The target is the circadian clock protein KaiB from a Deltaproteobacteria bacterium.

Target sequence: MKPSKNSPATACEPFKFILFVAGQELNSVLAGENLRRLCQEHLPGRHSIEIIDVFQNMEIAFKNNIIITPTLIKVAPDPTVTIFGNLSDSKKLMHVLRP

Starting nanobody, numbered sequentially rather than by an antibody scheme: EVQLVESGGGLVQAGGSLRLSCAASGSTVNPLVQRWYRQAPGKQRELVASIYISGSTFYVDSVKGRFTISRDNAENTLYLQMNSLKPEDTAVYYCWDLILIGGVQGYWGQGTQVTVSS

In silico complex, binder last:
């Protein structure tokens, strides 16, 4: 039996991303594609992505005061980070992955 | 601004149950994330459970299967159902909401005491 070297003192919440998009607008499509690609490359099996289309979820968008799309929010683990734009510059997302 | 008020704490014997509530006032914004944290005497505050805007949940291993996080968006209230309580669950329990109002901002409740006697 191997001894465990990875016994965390506290539970680790997996990476959780919420991406607000506006239908099939180009930057929204690019953000979704870029997010999925980078998460699969750097967080395989250790992430989840929820995409919220503001046109199909008007109440959620209104209640959350979503003004800019696409907007990416890393909601787990701490700290929370917000990134605007289509995520074509992978350095922005990589910074989120290393806090 | 947004205010969070916890209730439902108290003294309970091991094996018992409690349901915590966290009522939000000052805004009807659906939070992006809602969490329960707890802080036992002499220890750091720790995550207990999360519920995300989609309705999906996360639980720390020590409470999984015993605790259920839920919410009622119409009543702006977050819940924590705690079953099969153990003395090590004794702590002050805090709710926390992540809300997007002019920027992403987290709000803490003031806490409610849960004491589990053996």
């Amino acid at each position: 039996m191997k001894p465990s070297k990875n016994s965390p003192a506290t539970a680790c919440e997996p990476f959780k991303f919420i991406l607000f998009v506006a239908g099939q607008e180009l930057n929204s499509v690019l953000a979704g594609e870029n997010l999925r690609r980078l998460c699969q490359e750097h967080l395989p099996g250790r992430h989840s992505i929820e995409i919220i289309d503001v046109f199909q979820n008007m109440e959620i968008a209104f209640k959350n005061n979503i003004i800019i799309t696409p907007t990416l929010i890393k909601v787990a683990p701490d700290p929370t980070v917000t990134i605007f734009g289509n995520l074509s510059d992978s350095k922005k997302l990589m910074h989120v992955l290393r806090p | 601004e947004v205010q969070l008020v916890e209730s439902g704490g108290g003294l309970v014997q091991a094996g018992g149950s409690l349901r915590l509530s966290c009522a939000a006032s000052g805004s009807t914004v659906n939070p992006l994330v809602q969490r329960w944290y707890r802080q036992a005497p002499g220890k750091q505050r720790e995550l207990v459970a999360s519920i995300y805007i989609s309705g999906s949940t996360f639980y720390v291993d020590s409470v999984k299967g015993r605790f259920t996080i839920s919410r009622d968006n119409a009543e702006n209230t977050l819940y924590l159902q705690m079953n099969s309580l153990k003395p090590e669950d004794t702590a002050v329990y805090y709710c926390w909401d992540l809300i997007l109002i002019g920027g992403v901002q987290g709000y803490w409740g003031q806490g409610t005491q849960v004491t589990v006697s053996s």

All structures and effects on binding described here come from computational prediction, not from laboratory measurement.

## Candidate 1

What happens on changing the binder's tyrosine 52 to phenylalanine, in CDR2?

Result: Predicted affinity holds about level, and the starting design is kept. Tyr52 hydrogen-bonds to target Glu13 and rests against Glu13, Lys16 and Val75. Phenylalanine, lacking the hydroxyl, loses Glu13 but keeps the other two and adds target Ala76. This suggests that the ring matters more than the hydrogen bond.

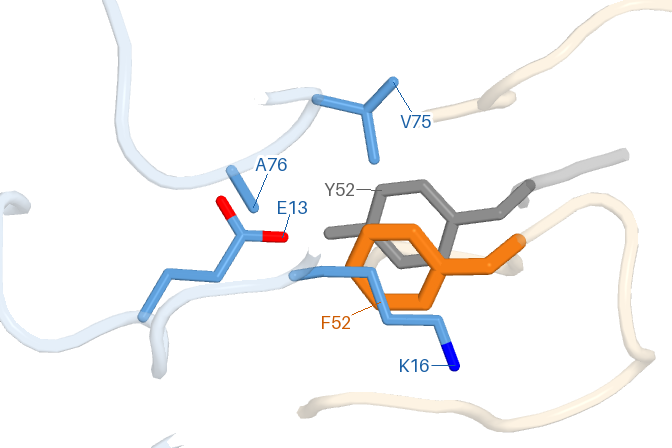
Tyrosine 52 to phenylalanine, with the old side chain gray, the new one orange, and target Glu13, Lys16, Val75 and Ala76 blue. In every panel, a dashed line is a polar contact in that particular model; the text counts only contacts that most of the models share.

## Candidate 2

How does the binder fare with two CDR3 replacements, leucine 98 to glutamate and isoleucine 101 to leucine?

Result: It ranks higher and becomes the best design so far, carrying both replacements forward. Leu98 lay against target Val75, whereas Glu98 meets target Thr80 and hydrogen-bonds to it. Binder Leu32 also takes over from Val33 against target Val75. Residue 101 has no lasting contact in either form, so the new hydrogen bond is a plausible cause, though the pair does not isolate it.

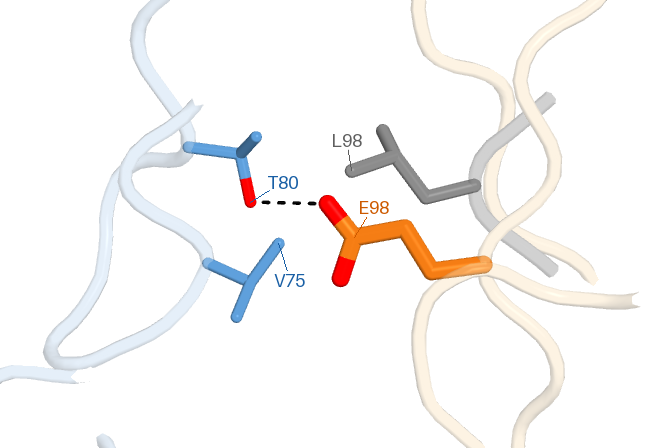
Leucine 98 to glutamate, beside target Val75 and Thr80.

## Candidate 3

In the binder's CDR1, what is the effect of valine 29 to threonine?

Result: The ranking hardly moves, and Val29 stays. Valine leans on target Lys63, which the similarly sized but more polar threonine only grazes. That contact seems to contribute little.

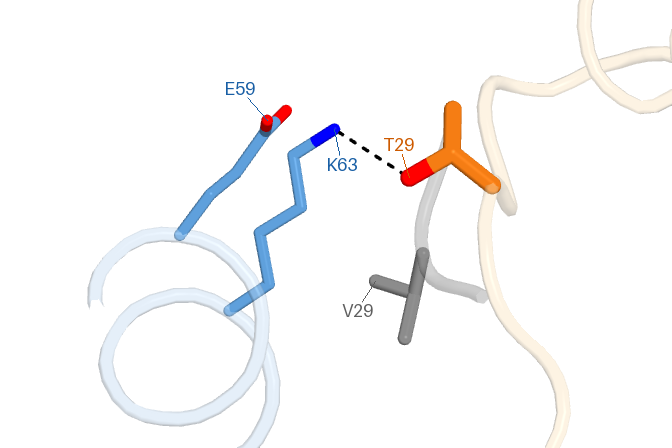
Valine 29 to threonine near target Glu59 and Lys63, with the old binder overlaid on the new pose.

## Candidate 4

What follows from changing the binder's tyrosine 52 to histidine?

Result: Predicted affinity falls steeply. Histidine keeps the hydrogen bond to target Glu13 and the contacts with Lys16 and Val75, but no longer nestles against Glu13. Phenylalanine lost that packing at no evident cost, so the contacts alone do not explain the drop. The site may prefer a larger, less polar ring than histidine's.

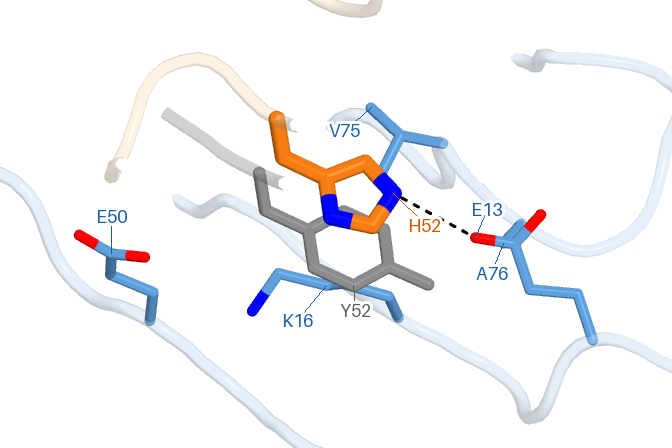
Tyrosine 52 to histidine, among target Glu13, Lys16 and Val75.

## Candidate 5

Where does the binder rank with valine 29 to tyrosine in CDR1 and serine 50 to asparagine in CDR2?

Result: It ranks far lower than the best design so far. Tyr29 only skims target Lys63, while Asn50 preserves serine's hydrogen bond to target Glu13. Nearby, binder Ile53 leaves target Ile52, and binder Ser54 loses its backbone hydrogen bond to target Glu50. The added bulk may unsettle CDR2, but either replacement could be responsible.

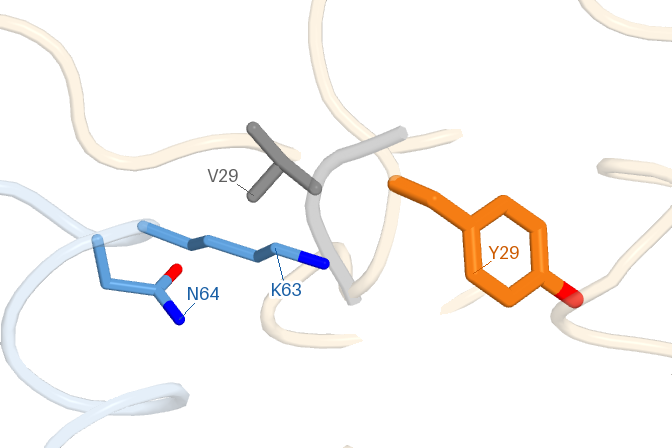
Valine 29 to tyrosine, next to target Lys63 and Asn64.

## Candidate 6

What if the binder's CDR2 takes both serine 50 to tyrosine and tyrosine 52 to glycine?

Result: The pair is predicted to destabilize the complex severely. Both original residues hydrogen-bond to target Glu13, and the candidate cannot be placed reliably enough to read new contacts. A ring at position 50 apparently does not make up for the one removed from 52.

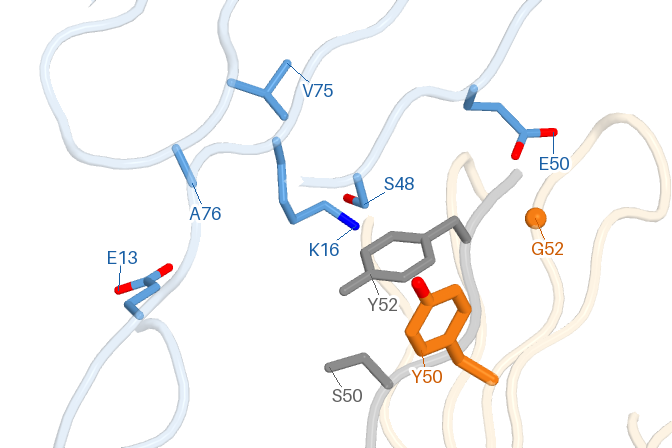
Serine 50 to tyrosine and tyrosine 52 to glycine, with target Glu13, Lys16, Glu50 and Val75.

## Candidate 7

How does the binder respond to leucine 32 to glycine, in CDR1, together with tyrosine 52 to phenylalanine?

Result: It comes out far behind in the prediction, with no dependable binding geometry. Leu32 normally sits in a hydrophobic patch formed by target Ile18, Phe20, Ile73 and Val75. Since phenylalanine 52 alone was tolerated in the starting design, the likelier cause is glycine, which has no side chain to fill the patch and makes the loop more flexible.

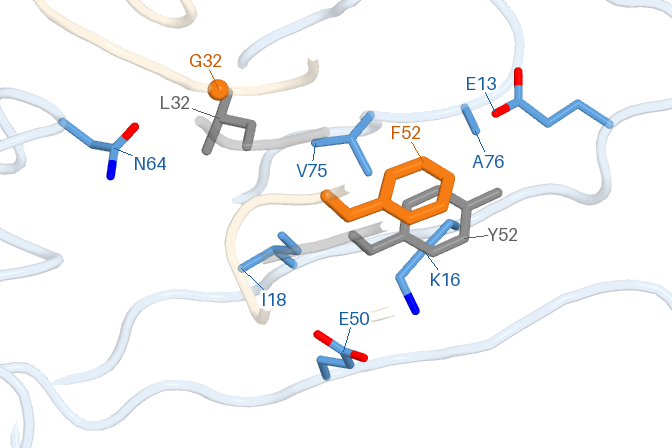
Leucine 32 to glycine and tyrosine 52 to phenylalanine, with target Glu13, Lys16, Ile18 and Val75.

## Candidate 8

What does glutamate 98 to threonine do in the binder's CDR3?

Result: Predicted affinity falls. The shorter threonine scarcely reaches target Thr80, and the hydrogen bond is gone. Binder Arg35 gains a salt bridge and Tyr37 a hydrogen bond, both with target Asp78, without making up the difference. This supports the idea that glutamate's reach to Thr80 is useful.

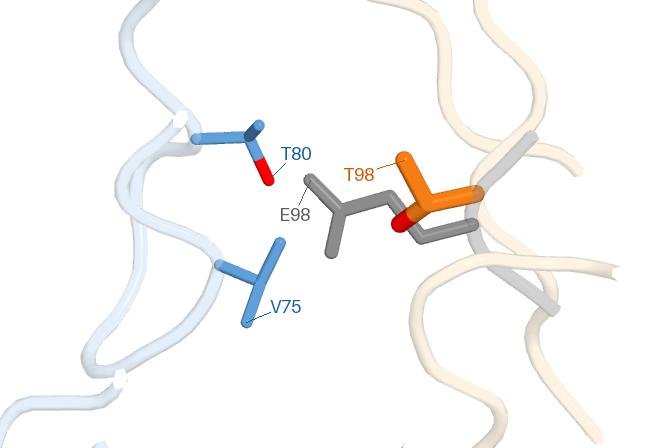
Glutamate 98 to threonine, beside target Val75 and Thr80.

## Candidate 9

What is predicted for arginine 35 to methionine, at the end of the binder's CDR1?

Result: The candidate ranks much lower, and its position on the target is uncertain. Arg35 forms a salt bridge with target Glu13, hydrogen-bonds to the backbone of Val75 and touches Thr10. Methionine is long but has neither a charge nor a side-chain hydrogen-bond donor, which probably accounts for the loss.

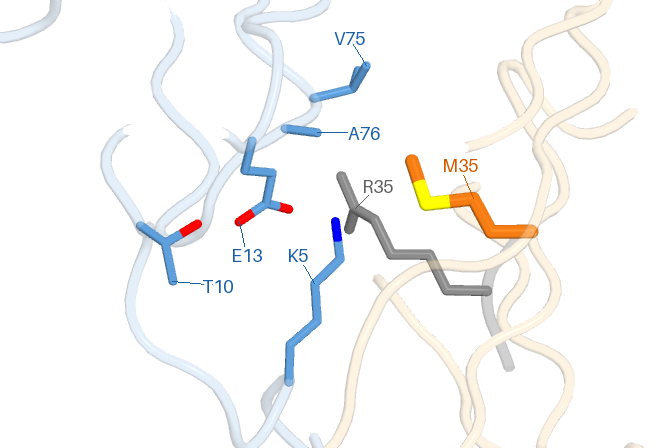
Arginine 35 to methionine, near target Thr10, Glu13 and Val75.

## Candidate 10

How does changing the binder's glutamate 98 to tryptophan turn out?

Result: It is predicted to destabilize the complex greatly. Tryptophan lies against target Thr80 without the hydrogen bond, and the binder shifts. Despite some new CDR1 contacts, binder Ile53 parts from target Ile52, and binder Ser54 loses its backbone bond to target Glu50. The bulky ring may fit only by displacing the rest of the interface.

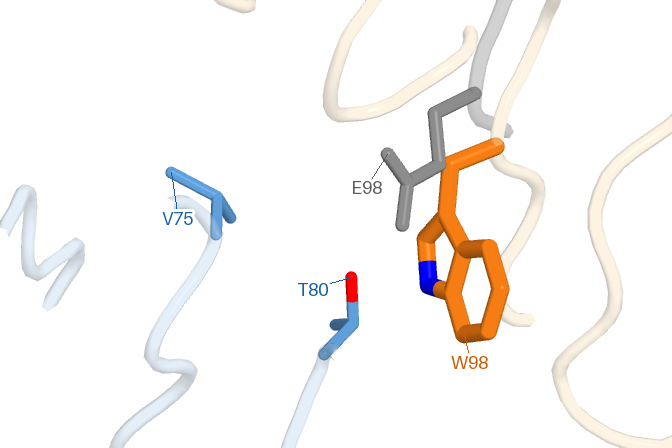
Glutamate 98 to tryptophan, with target Val75 and Thr80.

## Candidate 11

What comes of pairing tyrosine 52 to threonine with serine 54 to alanine in the binder's CDR2?

Result: This candidate comes out behind in the prediction. Thr52 keeps target Lys16 and gains a hydrogen bond to target Glu50, but gives up Glu13 and Val75. Ala54 touches Glu50 with neither of serine's hydrogen bonds, and binder Ser56 loses its bond to Lys16. Both the missing ring and the thinner polar network could contribute.

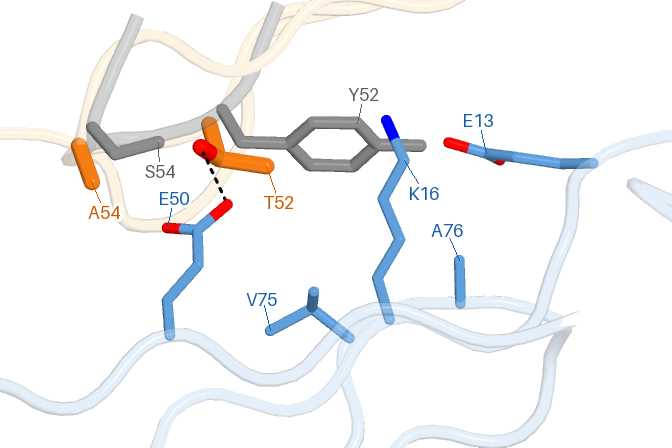
Tyrosine 52 to threonine and serine 54 to alanine, among target Glu13, Lys16, Glu50 and Val75.

## Candidate 12

What about the binder's tyrosine 52 to glutamine?

Result: Predicted affinity falls sharply, and no trustworthy arrangement of the complex emerges. Glutamine can form hydrogen bonds, but presumably cannot reproduce the broad, flat surface that tyrosine presents to target Lys16 and Val75.

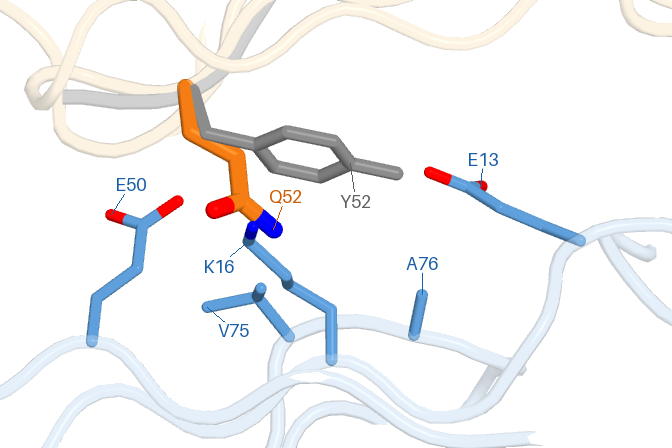
Tyrosine 52 to glutamine near target Glu13, Lys16 and Val75, with the candidate overlaid on the earlier design's pose.

## Candidate 13

How do tyrosine 52 to arginine and serine 56 to alanine affect the binder together?

Result: It ranks lower and docks differently. Arg52 gives up tyrosine's contacts and merely brushes target Glu50. Ala56 has no consistent partner, whereas serine hydrogen-bonded to target Lys16 and Glu50. A positive charge may be awkward beside Lys16, but the two replacements cannot be judged separately.

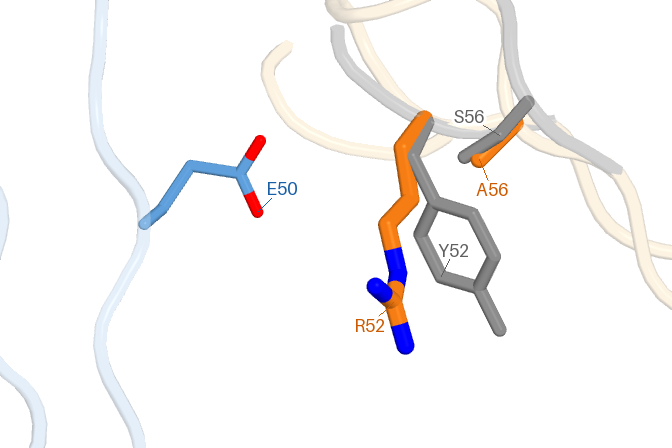
Tyrosine 52 to arginine and serine 56 to alanine near target Glu50, with the old binder overlaid on the new pose.

## Candidate 14

What happens with threonine 28 to alanine in the binder's CDR1?

Result: The prediction is essentially a tie, so Thr28 remains. Both side chains make only glancing contact with target Lys63, as would be expected of a tolerant position at the rim of the interface.

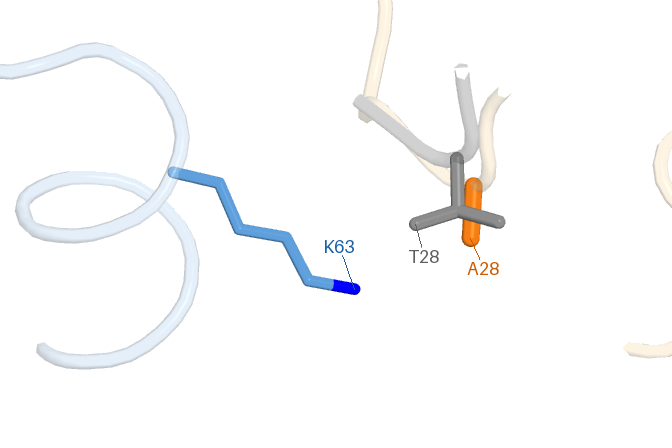
Threonine 28 to alanine, beside target Lys63.

## Candidate 15

Where do tyrosine 52 to glycine and phenylalanine 58 to tyrosine, both in CDR2, leave the binder?

Result: It comes out far behind in the prediction and has no reliable placement. Phe58 ordinarily covers target Cys12, Glu13 and Pro14. Given the other results at position 52, losing the ring there is the likelier cause, although the added hydroxyl at 58 is not tested alone.

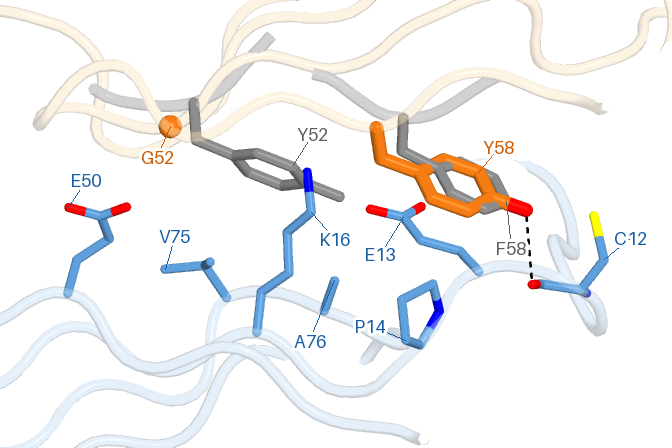
Tyrosine 52 to glycine and phenylalanine 58 to tyrosine, with target Cys12, Glu13, Pro14, Lys16 and Val75.

## Candidate 16

What is the effect of leucine 100 to tyrosine in the binder's CDR3?

Result: Predicted affinity rises, and Tyr100 joins Glu98 and Leu101 in the best design so far. Leu100 touched target Asn64, Ile66 and Ile73. Tyrosine keeps the two isoleucines, while binder Leu101 picks up Asn64 and binder Ile53 gains target Ile60. The broader ring may cover this hydrophobic surface better and help seat its neighbor.

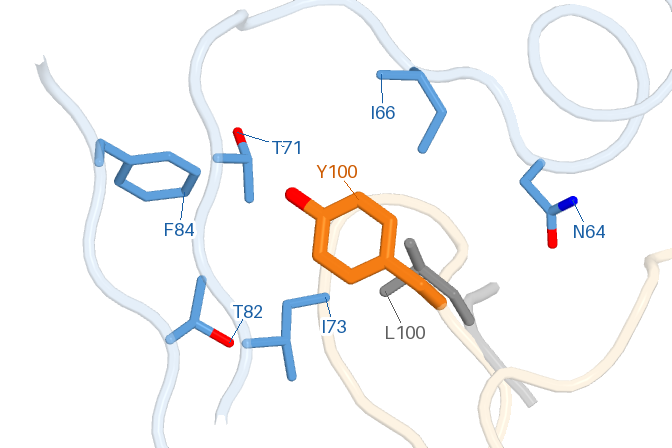
Leucine 100 to tyrosine, among target Asn64, Ile66, Ile73 and Phe84.

## Candidate 17

How does this binder fare with valine 29 to leucine plus glutamate 98 to tryptophan?

Result: It ranks far lower. Val29 rested on target Lys63 and Asn64, but leucine only grazes Lys63. Trp98 contacts target Ile73 and Thr80 without glutamate's hydrogen bond, the binder shifts, and its Tyr100 loses both target isoleucines. Tryptophan alone was already costly and is probably the main cause here.

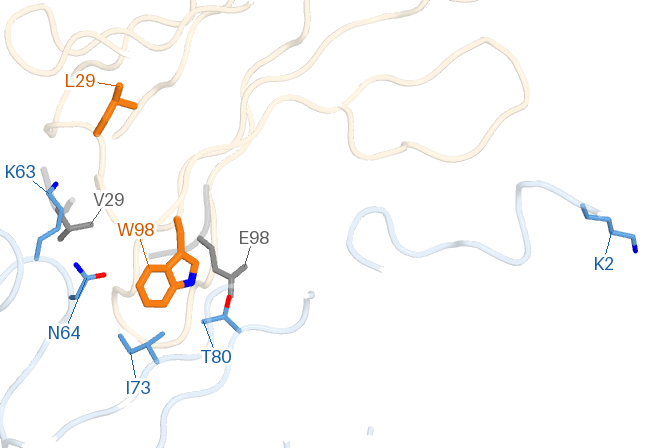
Valine 29 to leucine and glutamate 98 to tryptophan, with target Lys63, Asn64, Ile73 and Thr80.

## Candidate 18

What follows from tryptophan 96 to histidine, at the base of the binder's CDR3?

Result: Predicted affinity is about unchanged, and Trp96 is retained. Neither residue keeps a steady hold on the target, which may explain the tolerance. Binder Glu98 comes close to the like-charged target Asp78, with no clear net penalty.

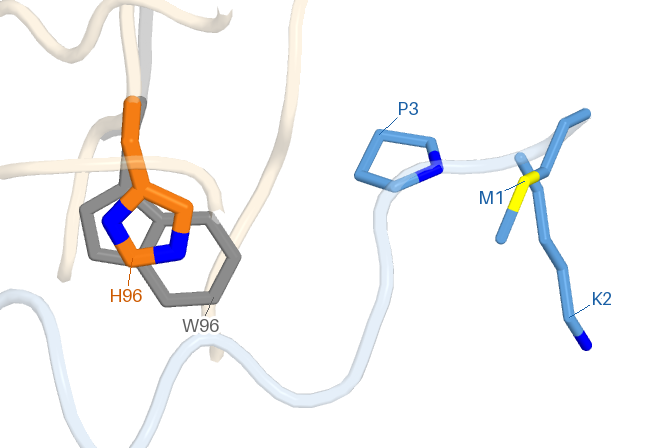
Tryptophan 96 to histidine, with target Met1, Lys2 and Pro3.

## Candidate 19

What does changing the binder's tyrosine 100 to threonine do?

Result: It is predicted to destabilize the complex substantially. Tyrosine's packing against target Ile66 and Ile73 gives way to faint contacts with Asn64, Ile73 and Thr82. Threonine appears too short and polar for a surface that both leucine and tyrosine can cover.

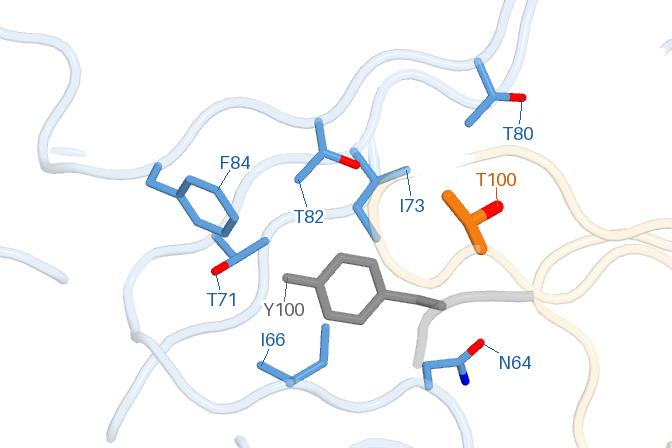
Tyrosine 100 to threonine, among target Asn64, Ile66, Ile73 and Thr82.

## The final design

The best design overall is candidate 16, which comes out far ahead of the start in the prediction and has a confidently modelled interface. It carries leucine 98 to glutamate, leucine 100 to tyrosine and isoleucine 101 to leucine, all in CDR3.

Final sequence: EVQLVESGGGLVQAGGSLRLSCAASGSTVNPLVQRWYRQAPGKQRELVASIYISGSTFYVDSVKGRFTISRDNAENTLYLQMNSLKPEDTAVYYCWDEIYLGGVQGYWGQGTQVTVSS

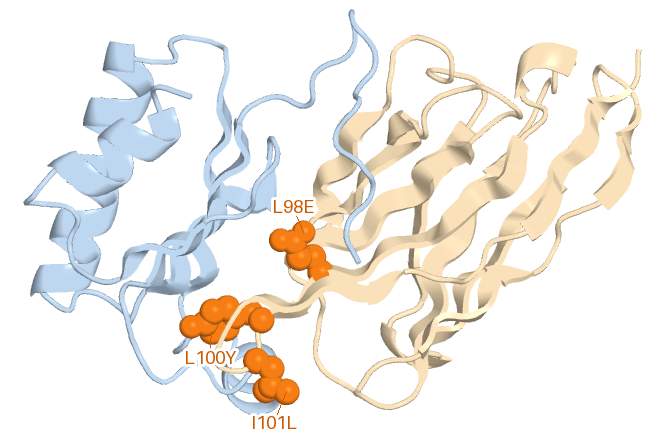
The whole final complex, with the target pale blue, the binder pale orange and the side chains that differ from the start as orange spheres.

## What KaiB wants from a binder

The predictions favor hydrophobic coverage at three binder positions. Position 52 does best with a six-membered aromatic ring against target Lys16 and Val75, and its hydroxyl appears optional. Position 100 favors a large side chain over target Ile66 and Ile73, with tyrosine ahead of leucine and far ahead of threonine. Leu32 fills the patch around target Ile18 and Phe20, though the evidence for it comes from a paired replacement.

Among polar groups, the predictions favor a positive Arg35 facing target Glu13 and a Glu98 long enough to hydrogen-bond to target Thr80. The small binder serines 50, 54 and 56, which between them bond to target Glu13, Lys16 and Glu50, also seem worth keeping, although none is changed alone.

Binder positions 28, 29 and 96 each tolerate a replacement without predicted gain. The changes to avoid, by these predictions, are removing the six-membered ring at 52, losing the arginine at 35, shortening 98 or crowding it with tryptophan, and putting small residues at 100 or, probably, 32.